# Changing a minibinder against a DUF4219 domain-containing protein

The target is a DUF4219 domain-containing protein from rosids.

Target sequence: MANTIQPSSIPIPIFNGKNYDFWSTKMKIYFTFQDLWDMIEERFSTPEDTSSLTSAQKKELKENKQKNSKTLFILQQVVIDTIFLRIMGATTTKEAWTTVQEDFKGSEKVRAVK

Starting binder sequence: MSKSEEKKILERKFKELMEFLDEVMRILERDPGFNPKRHRKNYKKLKKLKKEFKKKFKIEYIKKALDDLRELLSEED

Predicted structure:
């Protein structure tokens, strides 16, 4: 058994540039549920030289790299192609998230205009 | 789209988000998880988020109603 009950069927809407506050809140809920939200709140960086790290530090670095890759992949799957193009060069989830936030935060009122 | 219809859509989206959040919190509450200490921390974060988003939604809804009233009053000279 995988040790936890995973809600693999929780639907996440694909972000199309509208309703950013609702979408971003749903993503925050989802990432918090998956214990991945730290990849957005905290700056994650990879040291160039790992030879001086202890075994515990190397394990933590590997775990953070895996979390970042998982979280970034999920984020890339929940945006339309034109938004994906804006974040495709990002190497960290925080970088990608910040790009979407800066481009779309505060645009909710736009959808009410003809 | 009328202002009344915009408010109904906003209410529907809010209700859907709260239902999703409540479902996620219930799953966390029942799942002891591989890291129970962190699991409880994440539950508390979600509970706080629920309260904060409810407050934000109420404020935004009231602001829309006030903006509608200002527009009506500004057409009177």
């Amino acid at each position: 058994m995988a040790n936890t009950i995973q809600p693999s069927s929780i639907p996440i809407p694909i972000f199309n540039g509208k309703n950013y506050d609702f979408w971003s809140t749903k993503m925050k809920i989802y990432f918090t549920f998956q214990d991945l939200w730290d990849m957005i709140e905290e700056r994650f960086s990879t040291p160039e030289d790992t030879s001086s790290l202890t075994s515990a530090q190397k394990k933590e670095l590997k775990e953070n790299k895996q979390k970042n890759s998982k979280t970034l992949f999920i984020l890339q799957q929940v945006v339309i192609d034109t938004i994906f193009l804006r974040i495709m060069g990002a190497t960290t989830t925080k970088e990608a998230w910040t790009t979407v936030q800066e481009d779309f935060k505060g645009s909710e009122k736009v959808r009410a205009v003809k | 789209m009328s202002k009344s219809e915009e408010k109904k859509i906003l209410e529907r989206k809010f209700k859907e988000l709260m239902e999703f959040l409540d479902e996620v919190m219930r799953i966390l509450e029942r799942d002891p998880g591989f890291n129970p200490k962190r699991h409880r921390k994440n539950y508390k974060k979600l509970k706080k988020l629920k309260k904060e988003f409810k407050k934000k939604f109420k404020i935004e809804y009231i602001k829309k109603a006030l903006d509608d009233l200002r527009e009506l009053l500004s057409e009177e000279d």

Nothing here is measured in an experiment: the structures and the effects on binding are all computed.

1. The binder's D31 sits in a loop and only grazes target N3. Would D31->M tighten or loosen the predicted grip on the target? Loosen it. Methionine reaches target F33, but the binder shifts, breaking the salt bridge from its R38 to target D38 and the hydrogen bond from its N42 to the backbone of target T32. These losses may outweigh the new hydrophobic contact, and the starting binder remains the parent sequence.

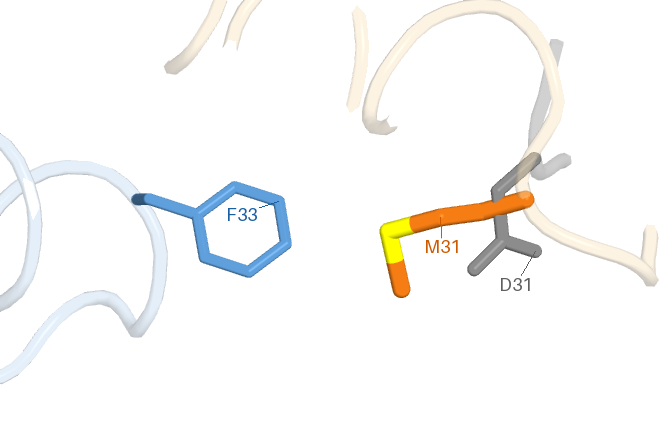
D31->M beside target F33, with the old binder laid onto the new pose; in the close-ups, the old side chain is gray, the new one orange and target residues blue. In every panel, a dashed line is a polar contact in that particular model; the description keeps to bonds found in a majority of the models.

2. In the binder's first helix, I27 rests on target P7 and F33; in its second, F53 lies against target F22 and T25. Can the I27->Y/F53->T variant be expected to out-bind the parent sequence? No, it falls short. Y27 keeps the old contacts and adds target Q6, but T53 only brushes target T25, and binder R38 loses its salt bridge to target D38. Removing the ring at position 53 is a plausible cause, although neither change is tested alone.

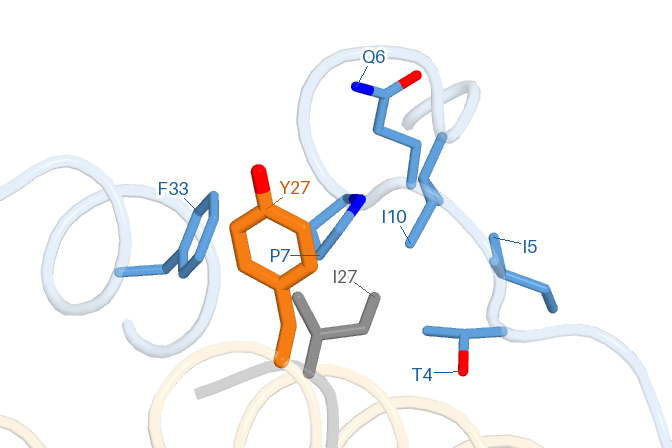
I27->Y with target Q6, P7, I10 and F33.

3. Binder R38, in the second helix, forms salt bridges with target D35 and D38 while sitting near the like charge of target K67. Does R38->K weaken predicted binding? No, binding looks unaffected. Lysine keeps the bridge to D35 and gives up both the attraction to D38 and the closeness to K67, effects that may roughly cancel. The change is not kept.

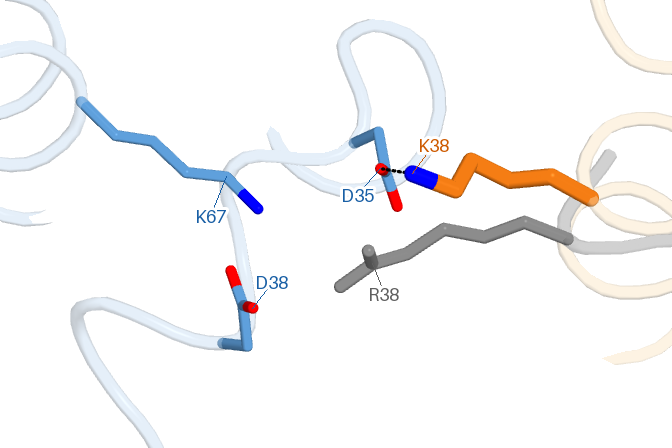
R38->K with target D35, D38 and K67.

4. D31->G removes the binder loop side chain that grazes target N3. How does this variant compare with the parent sequence in predicted affinity? It falls short. Glycine makes no lasting contact with the target. Binder V24 and I27 gain contact with target I10, but binder R38 loses its bridge to target D38. Since both methionine and glycine do worse here, aspartate may help shape the loop.

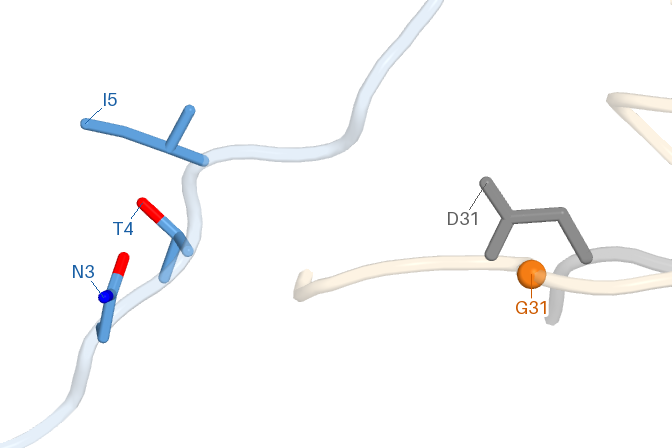
D31->G with target N3, T4 and I5.

5. Binder L17, in the first helix, nestles among target F22, T25, K26 and I29. With L17->Q, would you expect a stronger or weaker binder? Weaker, by prediction. Glutamine still touches F22 and K26 and forms a hydrogen bond to the F22 backbone, but it lets go of T25 and I29. The polar bond seems a poor trade for leucine's broader hydrophobic fit.

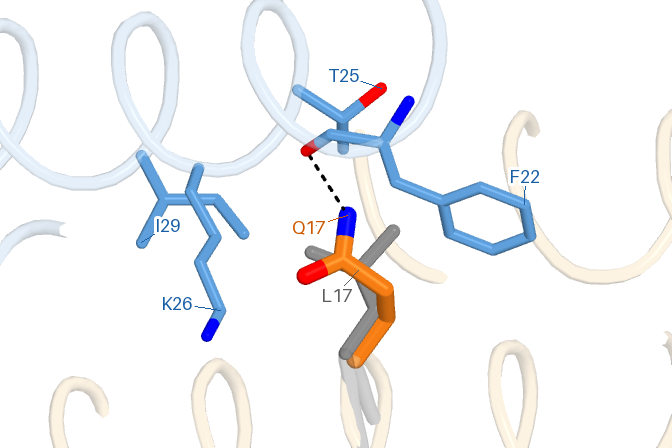
L17->Q with target F22, T25, K26 and I29.

6. V24 in the binder's first helix touches target I29 and F33, and L49 in its second touches target T25, K28 and I29. Could you say whether V24->A/L49->I improves affinity? Yes, predicted affinity improves, and this variant becomes the parent sequence. A24 keeps contact with F33, I49 keeps K28 and I29, and binder K41 gains a salt bridge to target D38. A smaller side chain and a differently branched one may let the helices settle better, but the credit belongs to the pair.

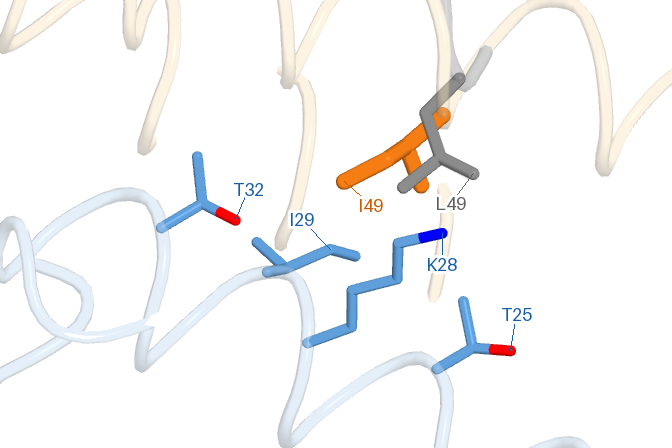
L49->I with target T25, K28, I29 and T32.

7. Binder K13, in the first helix, leans on target F22, while binder K45, in the second, touches target T32 and forms salt bridges with target D38 and E41. Would K13->W/K45->R tighten or loosen the modelled grip? Loosen it. The old contacts survive, with W13 adding target N19 and R45 adding target W37. The contacts therefore do not explain the loss, and touching more of the target is no guarantee of a gain.

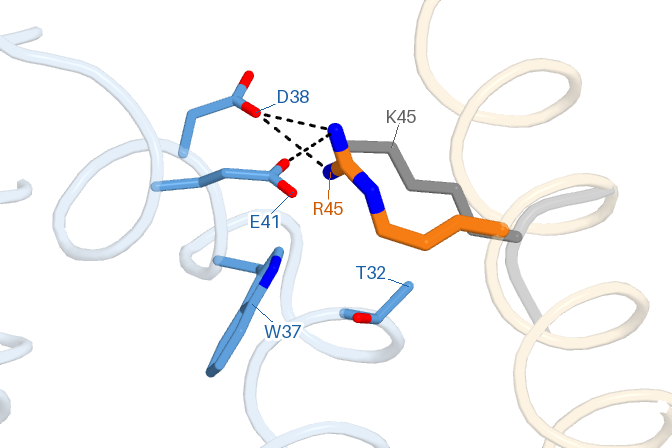
K45->R with target T32, W37, D38 and E41.

8. E23 in the binder's first helix scarcely reaches target P7, whereas L46 in its second sits against target I29 and T32. Can E23->D/L46->I be expected to out-bind the parent sequence? No, it falls far short. The variant has no reliable predicted position on the target, so there are no new contacts to inspect. Both changes look mild, but aspartate and isoleucine each favor a helix less than the residue they replace, and isoleucine might fit poorly here. Either could be responsible.

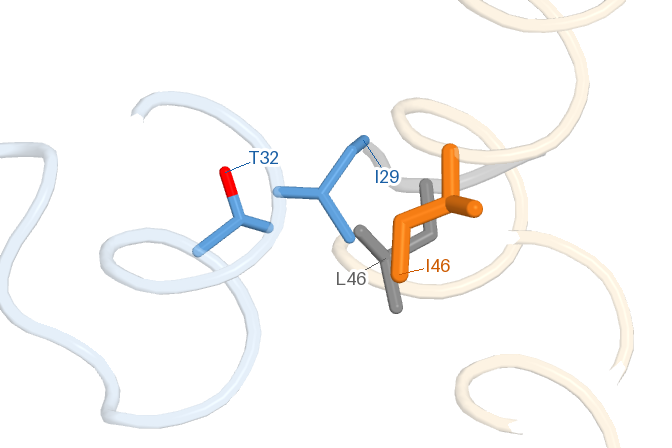
L46->I with target I29 and T32.

9. Binder L28, in the first helix, touches target F33, and binder I49 touches target K28 and I29. Does L28->Y/I49->Y weaken binding? No, predicted binding looks unaffected. Y28 stays on F33 and hydrogen-bonds to its backbone, while Y49 trades I29 for packing and a hydrogen bond with target T32. Elsewhere, target F22 gains binder E16 as a neighbor but loses binder L10 and F53. Gains and losses appear to balance, and the parent sequence stays.

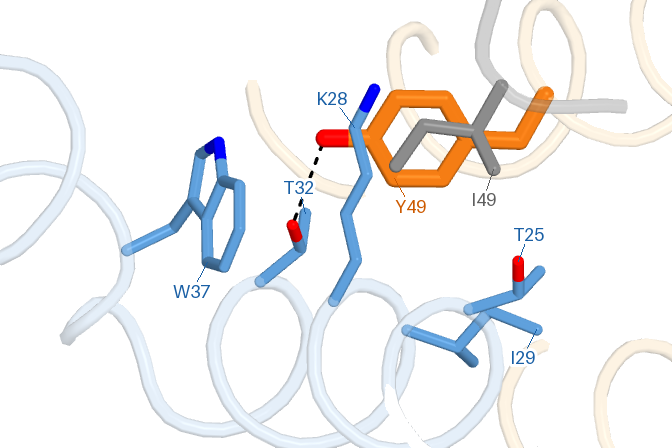
I49->Y with target T25, K28, I29, T32 and W37.

10. In the binder's second helix, K41 and K45 both form salt bridges with target D38, and K45 also meets target T32 and E41. How does K41->P/K45->L compare with the parent sequence in predicted affinity? It falls far below it, and no bound arrangement can be trusted. The pair removes positive charges that face an acidic patch and puts proline into a helix, which it tends to disrupt. Either effect, or both, could explain the drop.

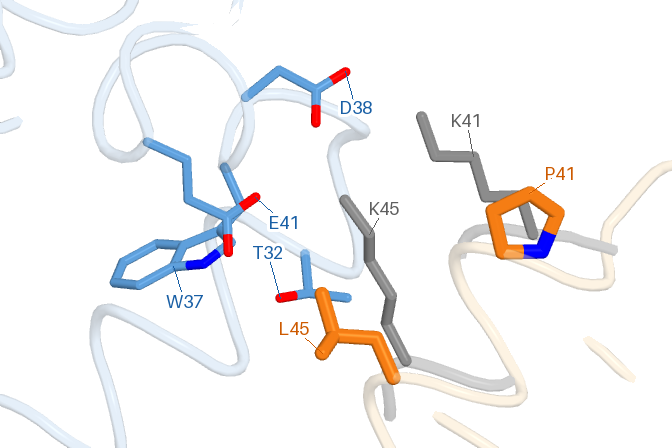
K41->P/K45->L with target T32, W37, D38 and E41.

11. Binder E23 lightly touches target P7, and binder R38 now forms a salt bridge with target D35, close to target K67. With E23->K/R38->Y, would you expect a stronger or weaker binder? Weaker, by prediction. K23 only skims target S9 and I10. Y38 rests on D35 but cannot form a salt bridge, although binder K41 picks one up with D35. The cost may come from reversing the charge at position 23 or removing it at 38.

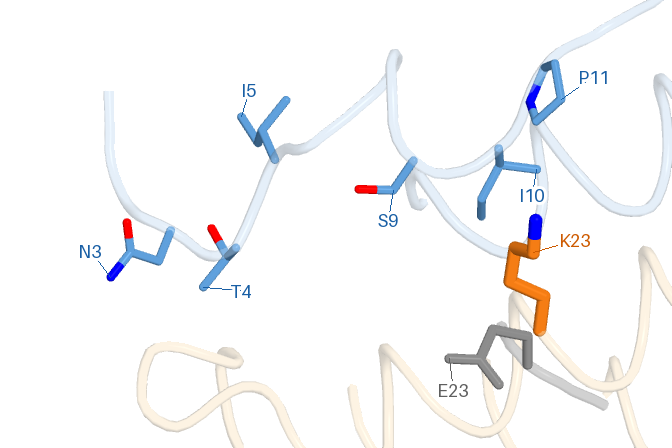
E23->K with nearby target residues, including S9, I10 and P11.

12. In the binder's first helix, F20 lies among target P7, I10, K26 and I29, and L28 rests on target F33. Could you say whether F20->Y/L28->V improves affinity? No, predicted affinity is steady, and the pair is not kept. Y20 exchanges P7 for target P11 and hydrogen-bonds to its backbone, while V28 still touches F33. The binder shifts, gaining a salt bridge from its E16 to target K26 and losing the one from its K41 to target D38. A tie could mean that both changes are neutral or that they offset each other.

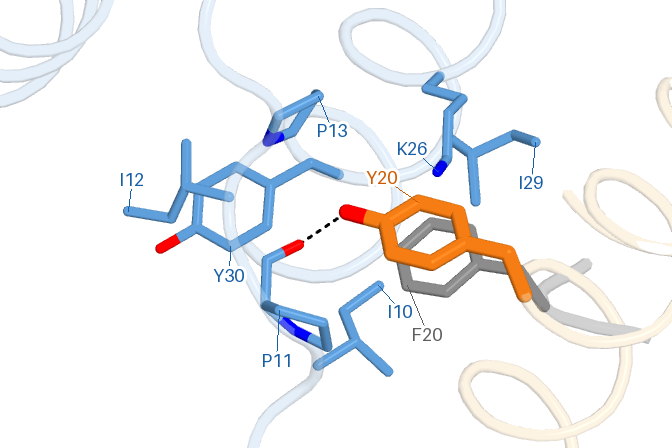
F20->Y with nearby target residues, including I10, P11, K26 and I29.

13. Binder L17 is still surrounded by target F22, T25, K26 and I29. Does L17->K weaken predicted binding? Yes, severely, and the binder can no longer be placed with confidence. Lysine would bring a charge into a largely hydrophobic contact, next to the positive target K26. Together with the glutamine variant, this suggests that position 17 needs a nonpolar side chain.

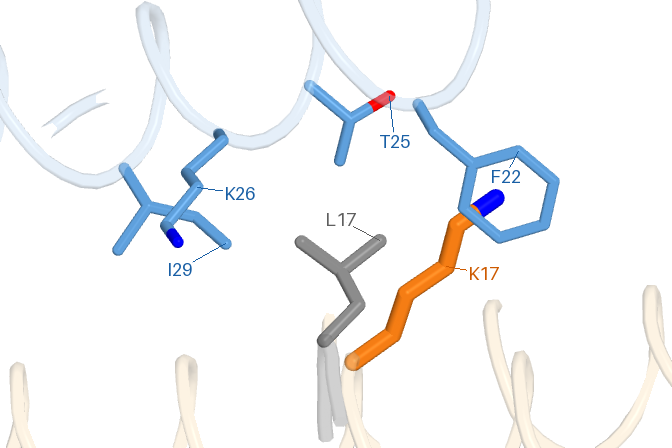
L17->K, laid onto the earlier design's pose, with target F22, T25, K26 and I29.

14. Binder E23 has only its glancing contact with target P7. Would E23->Q, which keeps the size and removes the charge, tighten or loosen the predicted grip? Loosen it. Q23 just brushes target I10, and binder K13 gains a hydrogen bond to target N19, neither of which explains the loss. Glutamate's charge may help at longer range or within the binder's own helix. That would fit the lysine variant, while the aspartate variant keeps the charge but also alters side-chain length and position 46.

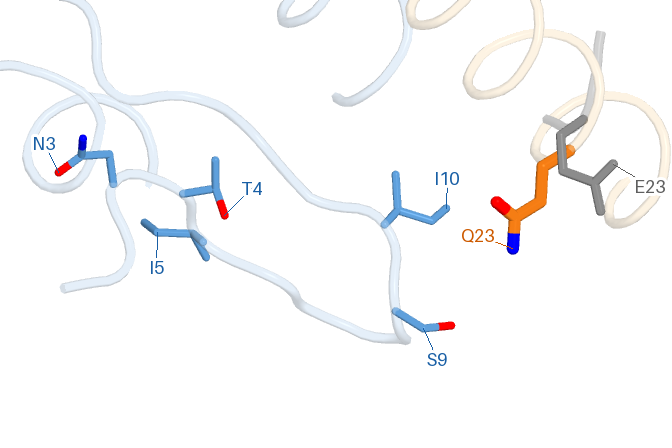
E23->Q with target N3, T4, I5, S9 and I10.

15. Binder F20 contacts target P7, I10, K26 and I29. How does F20->Y alone compare with the parent sequence in predicted affinity? It outperforms it and becomes the new parent sequence. The ring keeps I10, K26 and I29, and tyrosine again packs against target P11 and hydrogen-bonds to its backbone. As the binder shifts, its E16 gains target F22 and K26, although its L10 leaves F22 and its L17 leaves I29. The hydroxyl probably adds a polar anchor while preserving most of the aromatic packing. In hindsight, L28->V appears to cancel this benefit in variant 12.

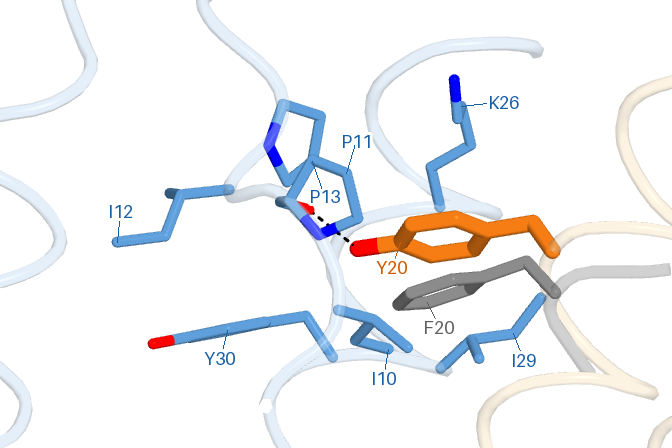
F20->Y with target I10, P11, I12, P13, K26, I29 and Y30.

16. Binder N42, in the second helix, touches target D35 and hydrogen-bonds to it. With N42->S, would you expect a stronger or weaker binder? Neither; the prediction is comparable to before. Serine bonds to the backbone of target T32 instead, and both it and binder L46 come into contact with target F33. The new hydrogen bond seems to stand in for the old, and the parent sequence keeps N42.

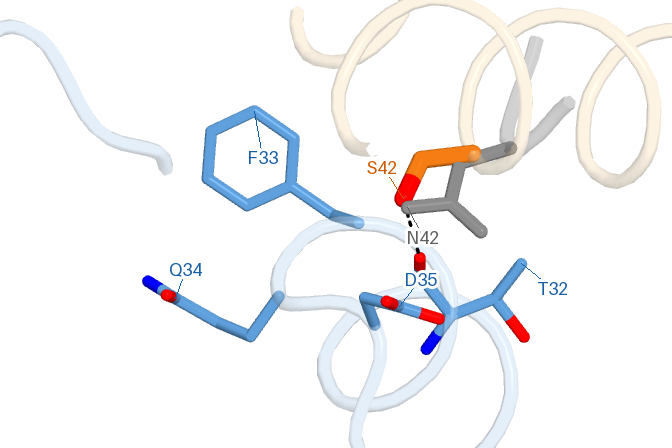
N42->S with target T32, F33, Q34 and D35.

17. Binder L21, in the first helix, rests on target I29, and binder N42 bonds to target D35. Could you say whether L21->V/N42->S improves affinity? No, predicted affinity holds steady, and neither change is kept. V21 still reaches I29, and S42 again bonds to the backbone of target T32. Because serine alone is also about neutral, position 21 appears to tolerate the smaller hydrophobic side chain.

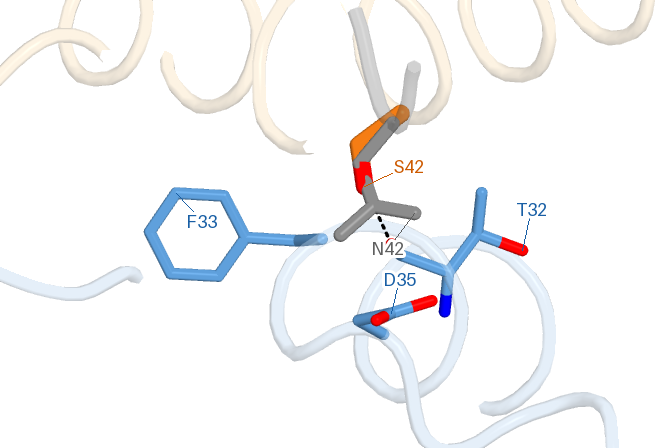
N42->S with target T32, F33 and D35.

18. Binder K13 and L28 lie against the rings of target F22 and F33, respectively. Would K13->R/L28->K tighten or loosen the predicted grip? Loosen it greatly, leaving no dependable model of the complex. The likelier cause is the charge that replaces leucine against F33, since arginine preserves the charge at position 13, but no variant separates the two.

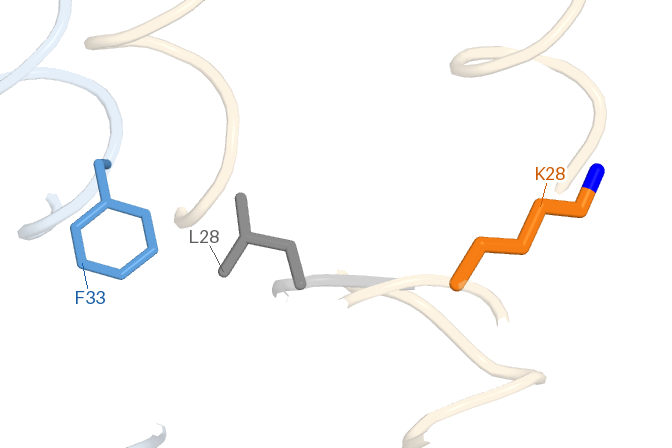
L28->K, laid onto the earlier design's pose, with target F33.

The best design overall is variant 15, which carries F20->Y/V24->A/L49->I. It is predicted to bind far better than the starting binder, and its interface is modelled with confidence.

Final binder sequence: MSKSEEKKILERKFKELMEYLDEAMRILERDPGFNPKRHRKNYKKLKKIKKEFKKKFKIEYIKKALDDLRELLSEED

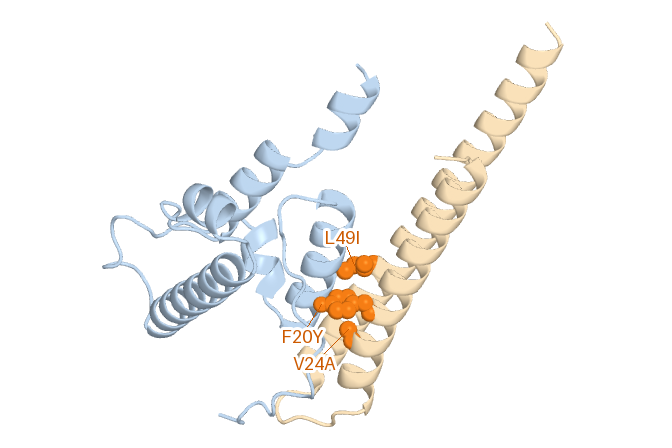
The whole final complex, with the target pale blue, the binder pale orange and the side chains that differ from the start shown as orange spheres.

The predictions favor a binder that lays a hydrophobic face across target I10, F22, I29 and F33. On the binder's first helix, that means leucine at 17 and 28, a nonpolar residue such as leucine or valine at 21, and tyrosine at 20 to bond with the backbone of target P11. On the second helix, binder L46 and I49 continue this face over target K28, I29 and T32, with I49 favored together with a small alanine at 24.

Around this face, the predictions favor complementary polar groups: binder K41 and K45 facing target D35 and D38, binder E16 facing target K26, arginine or lysine at 38, and asparagine or serine at 42. They also favor keeping binder E23 and D31, although neither touches much of the target. They disfavor a polar or charged residue at binder position 17. On the less certain evidence of paired changes, they also warn against lysine or valine at 28, isoleucine at 46, losing the ring at 53, and replacing the lysines at 41 and 45 with proline and leucine.